Mutations in a minibinder against a Legionellales malonyl-[acyl-carrier protein] O-methyltransferase

Target sequence: MMNPKTEICNAFNEHASHYEQAAKVQSEIGSRLFQRLDYLKISPRFILDLGCGPGIFTILLKKKYPKAVILGIDIAYKMLLEAKQKQTFWRKWFLVNADMATLPFTDGLFDLVFANQVIHWGKLASLMRELNRVMSSNGCFMFSTLGPDTFKELKQAWSLVDNYAHINNFMDMHDIGDCLLKERFLDPVVDMEYLTVHYRNLKELILGLKAQGVRNINPGRNQGLTAKGHWKAFERNYESFLINGKYPLTYEVVYGHAWKGEQRRLETGIETFIPISKIGKRIS

Starting binder, 88 residues: DEEEKPKKGVSKIKQLLEQYLEDDDDDDDEEEKKDLAELIRFILTPEVLKKLQGEDDIIDKLIDLFSNDDIDVEELSDVFSALAKAAS

This is the structural model for those sequences.
Amino acid sequence: MMNPKTEICNAFNEHASHYEQAAKVQSEIGSRLFQRLDYLKISPRFILDLGCGPGIFTILLKKKYPKAVILGIDIAYKMLLEAKQKQTFWRKWFLVNADMATLPFTDGLFDLVFANQVIHWGKLASLMRELNRVMSSNGCFMFSTLGPDTFKELKQAWSLVDNYAHINNFMDMHDIGDCLLKERFLDPVVDMEYLTVHYRNLKELILGLKAQGVRNINPGRNQGLTAKGHWKAFERNYESFLINGKYPLTYEVVYGHAWKGEQRRLETGIETFIPISKIGKRIS
Amino acid sequence: DEEEKPKKGVSKIKQLLEQYLEDDDDDDDEEEKKDLAELIRFILTPEVLKKLQGEDDIIDKLIDLFSNDDIDVEELSDVFSALAKAAS
Repeated sequence: MMNPKTEICNAFNEHASHYEQAAKVQSEIGSRLFQRLDYLKISPRFILDLGCGPGIFTILLKKKYPKAVILGIDIAYKMLLEAKQKQTFWRKWFLVNADMATLPFTDGLFDLVFANQVIHWGKLASLMRELNRVMSSNGCFMFSTLGPDTFKELKQAWSLVDNYAHINNFMDMHDIGDCLLKERFLDPVVDMEYLTVHYRNLKELILGLKAQGVRNINPGRNQGLTAKGHWKAFERNYESFLINGKYPLTYEVVYGHAWKGEQRRLETGIETFIPISKIGKRIS
Repeated sequence: DEEEKPKKGVSKIKQLLEQYLEDDDDDDDEEEKKDLAELIRFILTPEVLKKLQGEDDIIDKLIDLFSNDDIDVEELSDVFSALAKAAS
């Protein structure tokens, strides 16, 4: 008798503290990414907030670049409703409910693409190609993503139980830099840091990961991917990581930016060139 | 595609968009409208307009949107979302 929206609302209310912790991790990473804009000398006219979620950084981008036209894209309609509610008479932005894999724009629109914790959920090469297409000449792609040591505690605890892959693999920051170059971005700058979140118990940890859109971290929709014995073994294996009775979860956060320069033809192909005036200071 | 003659609804949208873009008011409030019109032109590509043929509800919404002197950001965001789904 209860519809799916009512069940989602009830679950959200029952686990609000877990979703709040997940929101804090994403906000912290996004804030560190956003601060890196201070080292770039840009005055973007059109900004894409890729995977804008509830609009936390959409409003900050509008405050930083008040004359810019900002468009937020997210596949989660409910997140866009929250982003819409943050608008005021003086600070507005456009919101698009769409899959980032196929952007409904012609070439060369965005002077800045801000992508916080979203690009690792798609096919990276094709996403970067699509972003390069819709970016203007001399545009900047500013992003954060996850590296391979992300969730290392989960990976190790599961690897001792079975042979199934429970956690997505993330691309190394060196390979991310190579992918940027292959997709015709110039002068990629990438760095990384570790962030560790501490949970009171594994249930909260798993719920926090689901709130961030992480899938296949345990039996998921199939409930039968692991037996009860396997879950208990996983719990015991995780205990070796405990710090002061809390369950750590490691994020290897990769921050980067790269430029779409002016296209220039060389001996055998197209070379993209970026003016020195757009090269920022160190990111880390 | 510019080779194929679009349906009457799509032609109306192109006409209305072109008329909206030709308004050369240079005051500060109109600068935001010029940026908006340019964004709309980047969204309403020939490929997207071709895919809109047969999407009468979206076409009617676009016609209504461009028939007003002032385009509401909220209405435009809804249109962009519908266009993105139709184009995918």

The site on the methyltransferase was a largely hydrophobic patch of strands (Phe46, Val69, Leu71 and Phe94 to Asn97), bordered by loops carrying Arg45, Lys67 and Pro104 to Leu109. The starting binder covered it with helices 2 and 5. Binder Leu39 and Phe80 lay against the hydrophobic center, while its Asp35 and Glu38 formed salt bridges with target Arg45. Binder Phe42 met the loop at target Thr106, and binder Ser77 and Ser81 hydrogen-bonded to the target backbone at Leu95 and Asn97.

All structures and outcomes were computed rather than measured, with each mutation's effect inferred from the modelled interface. Every round was built on, and compared with, the best design up to that point, called the baseline.

Round 1. The E74T/S81Y variant was predicted to bind more weakly than the baseline. On helix 5, Glu74 had formed a salt bridge with target Lys84, and Ser81 had hydrogen-bonded to the backbone of target Asn97. Threonine carries no charge, and tyrosine holds its hydroxyl much farther out than serine, so both interactions may have suffered. The variant had no reliable bound pose from which to read new contacts, and neither mutation was kept.

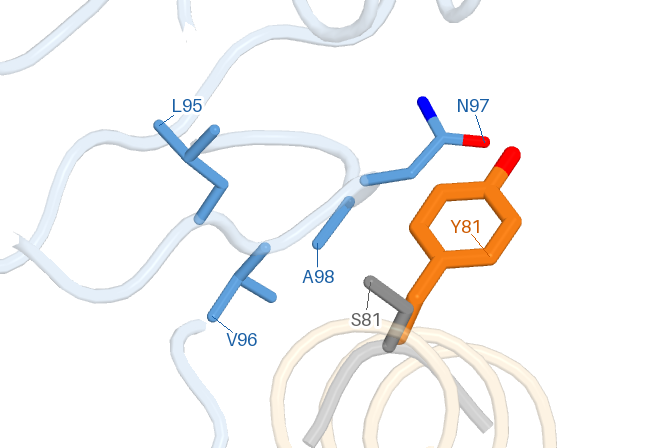
S81Y, with the variant laid onto the earlier pose beside target Leu95 to Ala98; close-ups show the old side chain in gray, the new one in orange and target residues in blue. Here and below, any dashes link polar atoms that lie close in one sampled model; only those that persist from model to model count as bonds in the text.

Round 2. With D35R/F42Q, the binder's modelled hold on the target loosened. Asp35 on helix 2 had paired with target Arg45 and touched Val69, so arginine would have set like charges together. Phe42 had rested on target Thr106 and Leu109, and glutamine offered no ring to take its place. Either could explain the lack of a dependable pose, and the baseline stood.

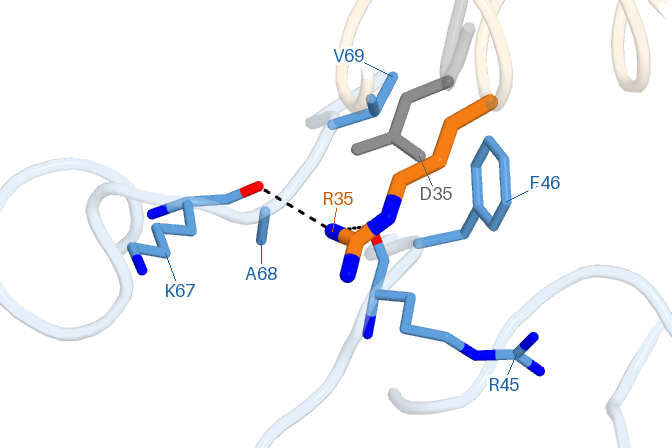
D35R near target Arg45, Phe46, Lys67 and Val69.

Round 3. For I43T/S77L, the computed result was a loss in binding relative to the baseline. Binder Ile43 had contacted target Phe105, a partner that should suit it better than the smaller, more polar threonine. Leucine at 77 had no hydroxyl to offer the backbone of target Leu95. The binder could not be placed with confidence, and the pair was dropped with the blame undivided.

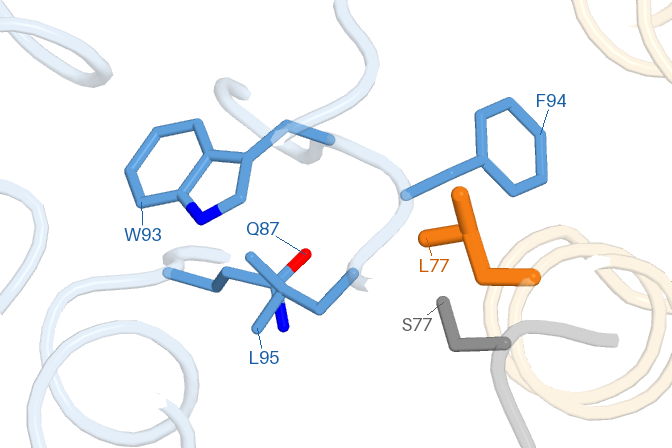
S77L, laid onto the earlier pose, beside target Gln87, Trp93, Phe94 and Leu95.

Round 4. With L36N/A84L built in, the target was expected to find the binder an essentially unchanged partner. Asn36 on helix 2 touched target Phe94 as the leucine had, and Leu84 on helix 5 touched target Pro104 as the alanine had. Binder Lys85 gained contact with target Asn97, while binder Leu39 lost target Phe46 and the salt bridge from binder Glu74 disappeared. Both mutations may have been neutral, or their effects may have cancelled. Neither was carried forward.

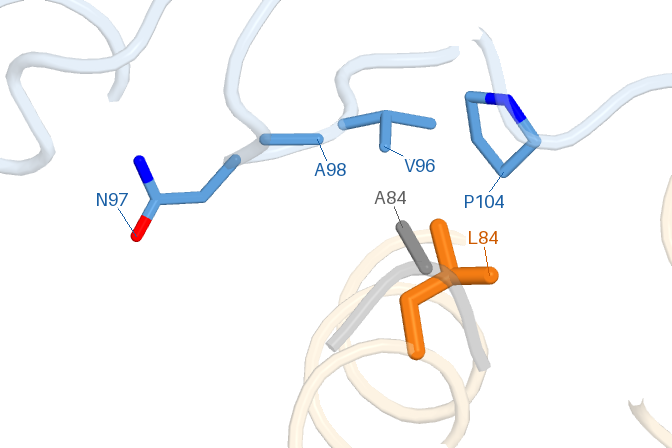
A84L among target Val96, Asn97, Ala98 and Pro104.

Round 5. Swapping in S77A left a binder predicted to be weaker. Ser77 had lain against target Leu95 and hydrogen-bonded to its backbone. Alanine removed only the hydroxyl and generally favors a helix, yet no convincing pose remained. With neither added bulk nor a second mutation to blame, that hydrogen bond appeared to help anchor the starting design. Serine stayed.

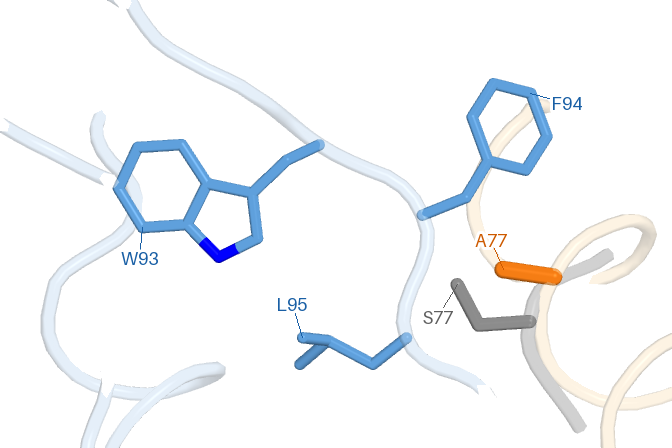
S77A beside target Trp93, Phe94 and Leu95.

Round 6. The D35M/S77K variant was expected to show weaker binding than the baseline. Methionine at 35 might still have touched target Val69, but it could not form the salt bridge with Arg45. Lysine at 77 can donate hydrogen bonds, though from the end of a chain probably too long to stand in for serine beside target Leu95. The pose was uncertain and both were discarded. Since losing Ser77 alone had been costly, this said little about position 35.

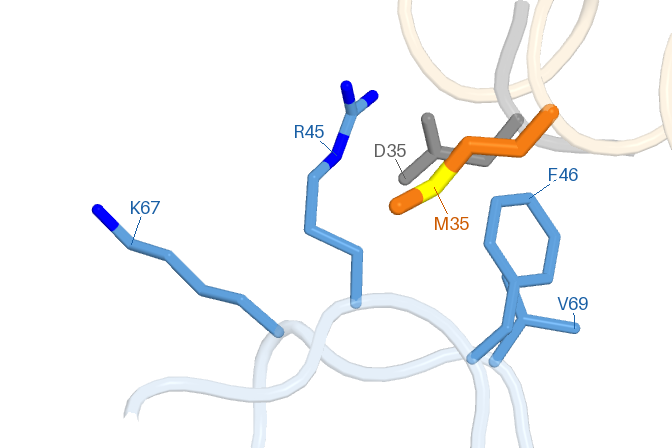
D35M near target Arg45, Phe46, Lys67 and Val69.

Round 7. D35N/L39Y loosened the predicted grip on the target. Asparagine kept the shape of Asp35 without its charge. Leu39, on the same helix, had sat among target Phe46, Leu71, Phe94 and Leu109, where tyrosine would have had to fit a larger ring and a polar hydroxyl. A lost salt bridge and crowding were both plausible causes, but no trustworthy pose emerged to tell them apart. The baseline was retained.

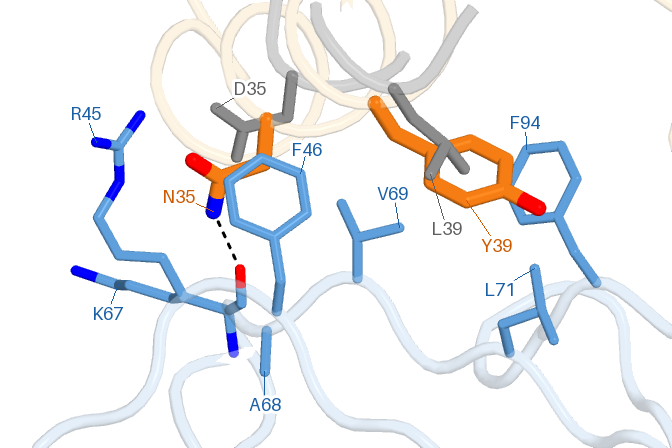
D35N/L39Y against target Arg45, Phe46, Val69, Leu71 and Phe94.

Round 8. Modelled binding for E74D/F80N came out as a loss against the baseline. Aspartate preserved the charge at 74 but had less reach toward target Lys84. Phe80 had covered target Leu71, Phe94 and Val96 from helix 5, and asparagine put a small polar group over that nonpolar surface. This was chemically the more drastic change, although it was not tested alone. The variant did not settle into a reliable pose and was set aside.

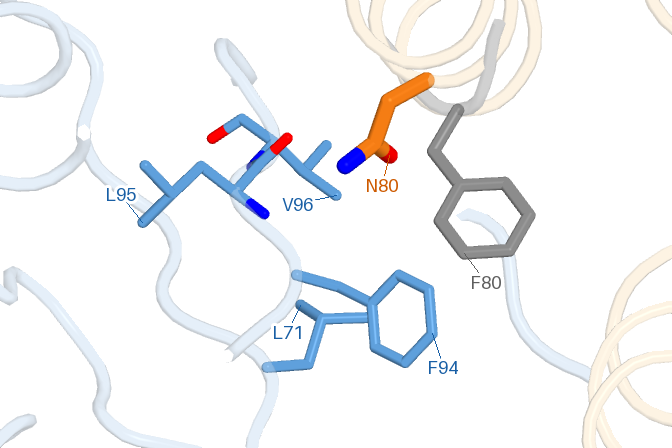
F80N, laid onto the earlier pose, facing target Leu71, Phe94, Leu95 and Val96.

Round 9. D35E/F42Y was predicted to make the binder a looser partner for the target. Both mutations were conservative, lengthening the acid that faced target Arg45 and adding a hydroxyl to the ring beside target Thr106 and Leu109. Even so, the binder's placement became uncertain. One of these positions may have had little room for a longer side chain, but the earlier contacts did not reveal which. Neither mutation was kept.

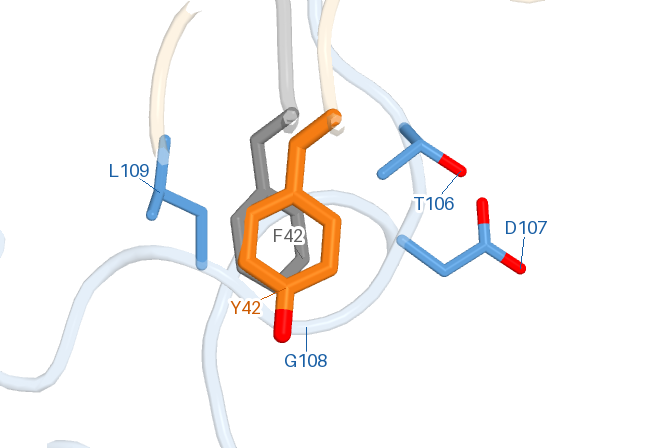
F42Y, laid onto the earlier pose, beside the target loop from Thr106 to Leu109.

Round 10. Introducing E38Q/L39R gave a weaker binder in the prediction. Glutamine neutralized Glu38, one of the helix 2 acids paired with target Arg45. Arginine at 39 brought a positive charge to the hydrophobic patch around target Phe46, Leu71 and Leu109, where shedding its water would probably have been costly. There was no credible pose, and the baseline again stood.

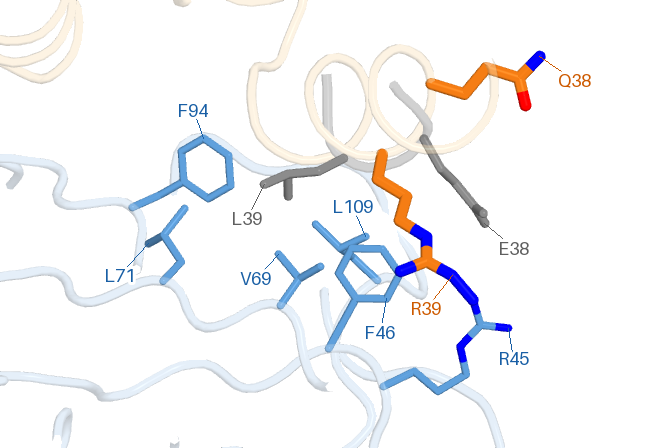
E38Q/L39R near target Arg45, Phe46, Leu71, Phe94 and Leu109.

Round 11. The T45I/S77L variant was predicted to bind less well than the baseline. Binder Thr45, in the loop after helix 2, had touched target Thr106, and isoleucine kept its branching while giving up its hydroxyl. Leucine at 77 again removed the group presumed to bond with the backbone of target Leu95. As with every replacement of Ser77, no dependable pose was found, so T45I could not be judged separately. Both were dropped.

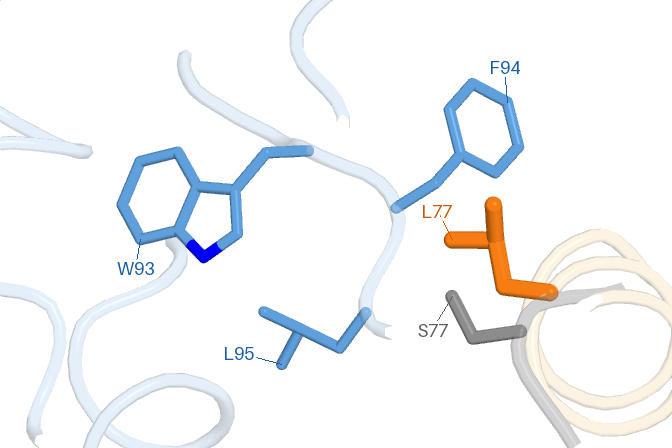
S77L, laid onto the earlier pose, beside target Trp93, Phe94 and Leu95.

Round 12. With F42H, the computed hold on the target tightened greatly. Like phenylalanine, His42 made a backbone-to-backbone hydrogen bond with target Thr106 and lay against Leu109, and it added a hydrogen bond to the backbone of Asp107. The gain came despite lost packing between this residue and Thr106, and between binder Leu39 and target Phe46. A compact ring with polar nitrogens apparently suited a loop offering both a leucine and accessible backbone. Glutamine lacks the ring and tyrosine carries its polar group farther out, though each had been tried only alongside another mutation. F42H became the baseline.

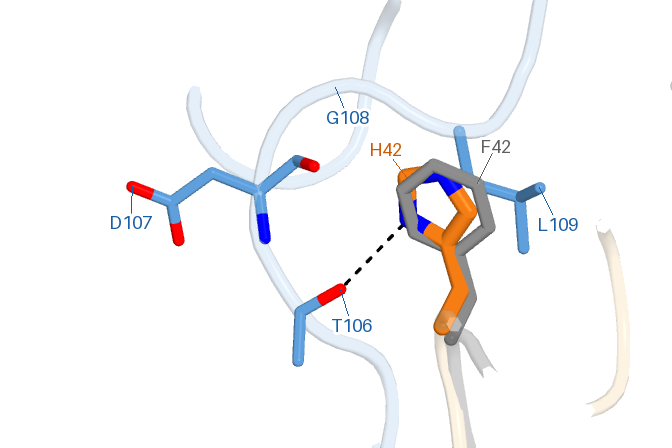
F42H beside target Thr106, Asp107, Gly108 and Leu109.

Round 13. For E31D/A84L, the predicted result was a gain in binding over the new baseline. Position 31 on helix 2 made no persistent target contact before or after. The pose shifted, and where Ala84 had touched target Pro104, Leu84 now met Phe94, Val96 and Phe105. Binder Lys34 gained a hydrogen bond involving the backbone with target Arg45, and binder Leu39 gained target Phe46 and Val69. In exchange, the salt bridge from binder Glu38 went, as did contacts from binder Val73 to target Phe94 and from binder Glu74 to target Lys84. Fuller hydrophobic packing at 84 was a plausible cause, but A84L was never isolated and had brought no gain with L36N in round 4, before His42 was present. Both mutations entered the baseline.

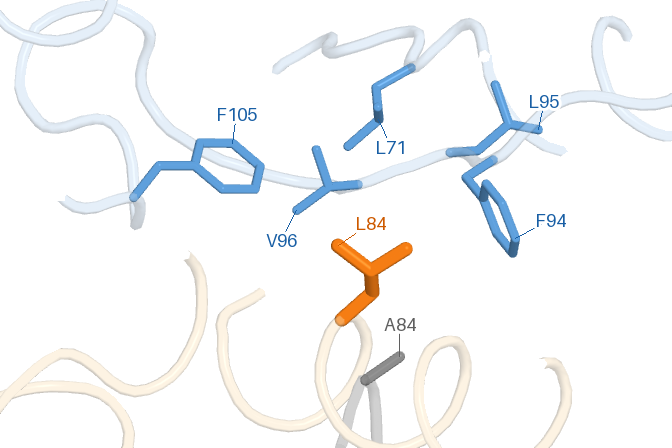
A84L, with the old binder laid onto the new pose, among target Leu71, Phe94, Val96 and Phe105.

Round 14. With E38I/L84I, the target was expected to find the binder about as tight a partner as before. Ile38 touched target Phe46 as the glutamate had, and with the salt bridge already gone, the charge seemed dispensable. Ile84 kept target Val96 and Phe105 and traded Phe94 for Pro104. Binder Leu39, Leu76 and Phe80 picked up target Leu71, Phe94 and Val96 respectively. Meanwhile binder Lys34 lost its hydrogen bond, Leu36 left target Phe94 and Leu39 left target Phe46. These exchanges apparently balanced, and the baseline did not change.

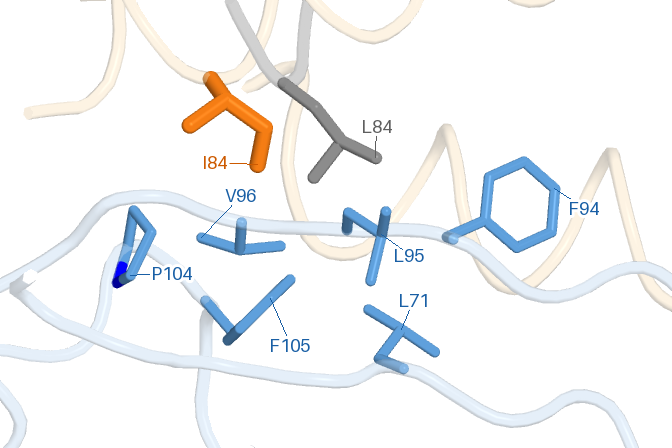
L84I among target Phe94, Val96, Pro104 and Phe105.

Round 15. Swapping in L39F left the binder weaker by prediction. Phe39 retained the leucine's contacts with target Phe46, Val69 and Leu109 and also reached Leu71, Phe94 and Phe110. The pose moved, restoring the salt bridge from binder Glu38 and bringing binder Glu32 to target Lys67 and binder Ile43 to target Phe94. However, His42 lost its backbone hydrogen bond with target Thr106, Lys34 lost its bond with target Arg45, and Asp35 left target Val69. The larger ring probably displaced helix 2, at a cost the extra packing did not repay. Leucine stayed.

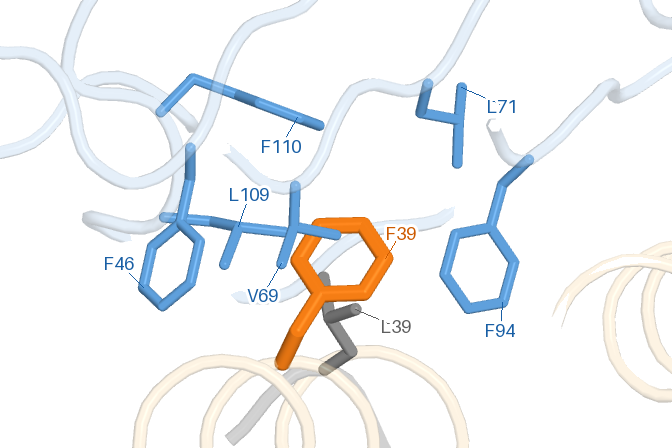
L39F among target Phe46, Val69, Leu71, Phe94, Leu109 and Phe110.

The best design overall was E31D/F42H/A84L from round 13, which had a confidently modelled interface and was predicted to bind far better than the start.

Final binder: DEEEKPKKGVSKIKQLLEQYLEDDDDDDDEDEKKDLAELIRHILTPEVLKKLQGEDDIIDKLIDLFSNDDIDVEELSDVFSALLKAAS

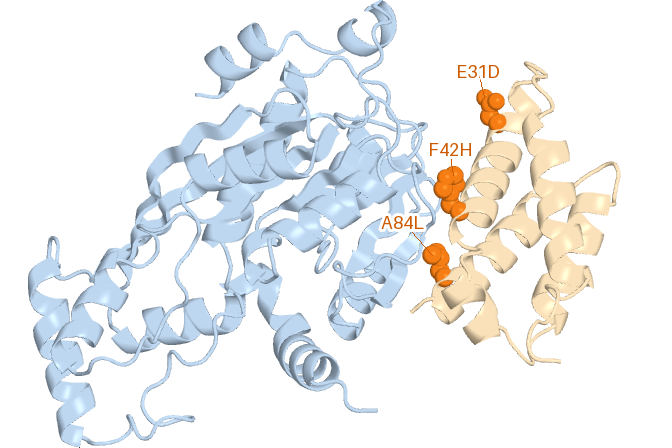
The final complex, with the target in pale blue, the binder in pale orange and side chains that differ from the start as orange spheres.

For this target, the predictions favored well-fitted hydrophobic side chains over the strands, with hydrogen bonds to the backbone around them. The clearest preference was histidine at binder position 42, bonded to target Thr106 and Asp107. Leucine suited position 39, where every larger or charged replacement fared worse, although only phenylalanine was tested alone. The favored design also had Phe80 over target Leu71 and Phe94, Ile43 against target Phe105, and leucine at 84 against target Val96 and Phe105, where isoleucine appeared comparable.

At the rim, the predictions supported keeping Asp35 opposite target Arg45, with the caveat that it was only ever changed in pairs. Binder positions 36 and 38 seemed more tolerant. The starting pose appeared to need the Ser77 hydroxyl, but Ser77 made no steady contact in the final design, where binder Ser88 bonded to the backbone of target Asn97. The changes to avoid, on these predictions, were polar or charged groups over the hydrophobic center, positive charge facing Arg45, and bulk that gained packing at the expense of the hydrogen bond to target Thr106.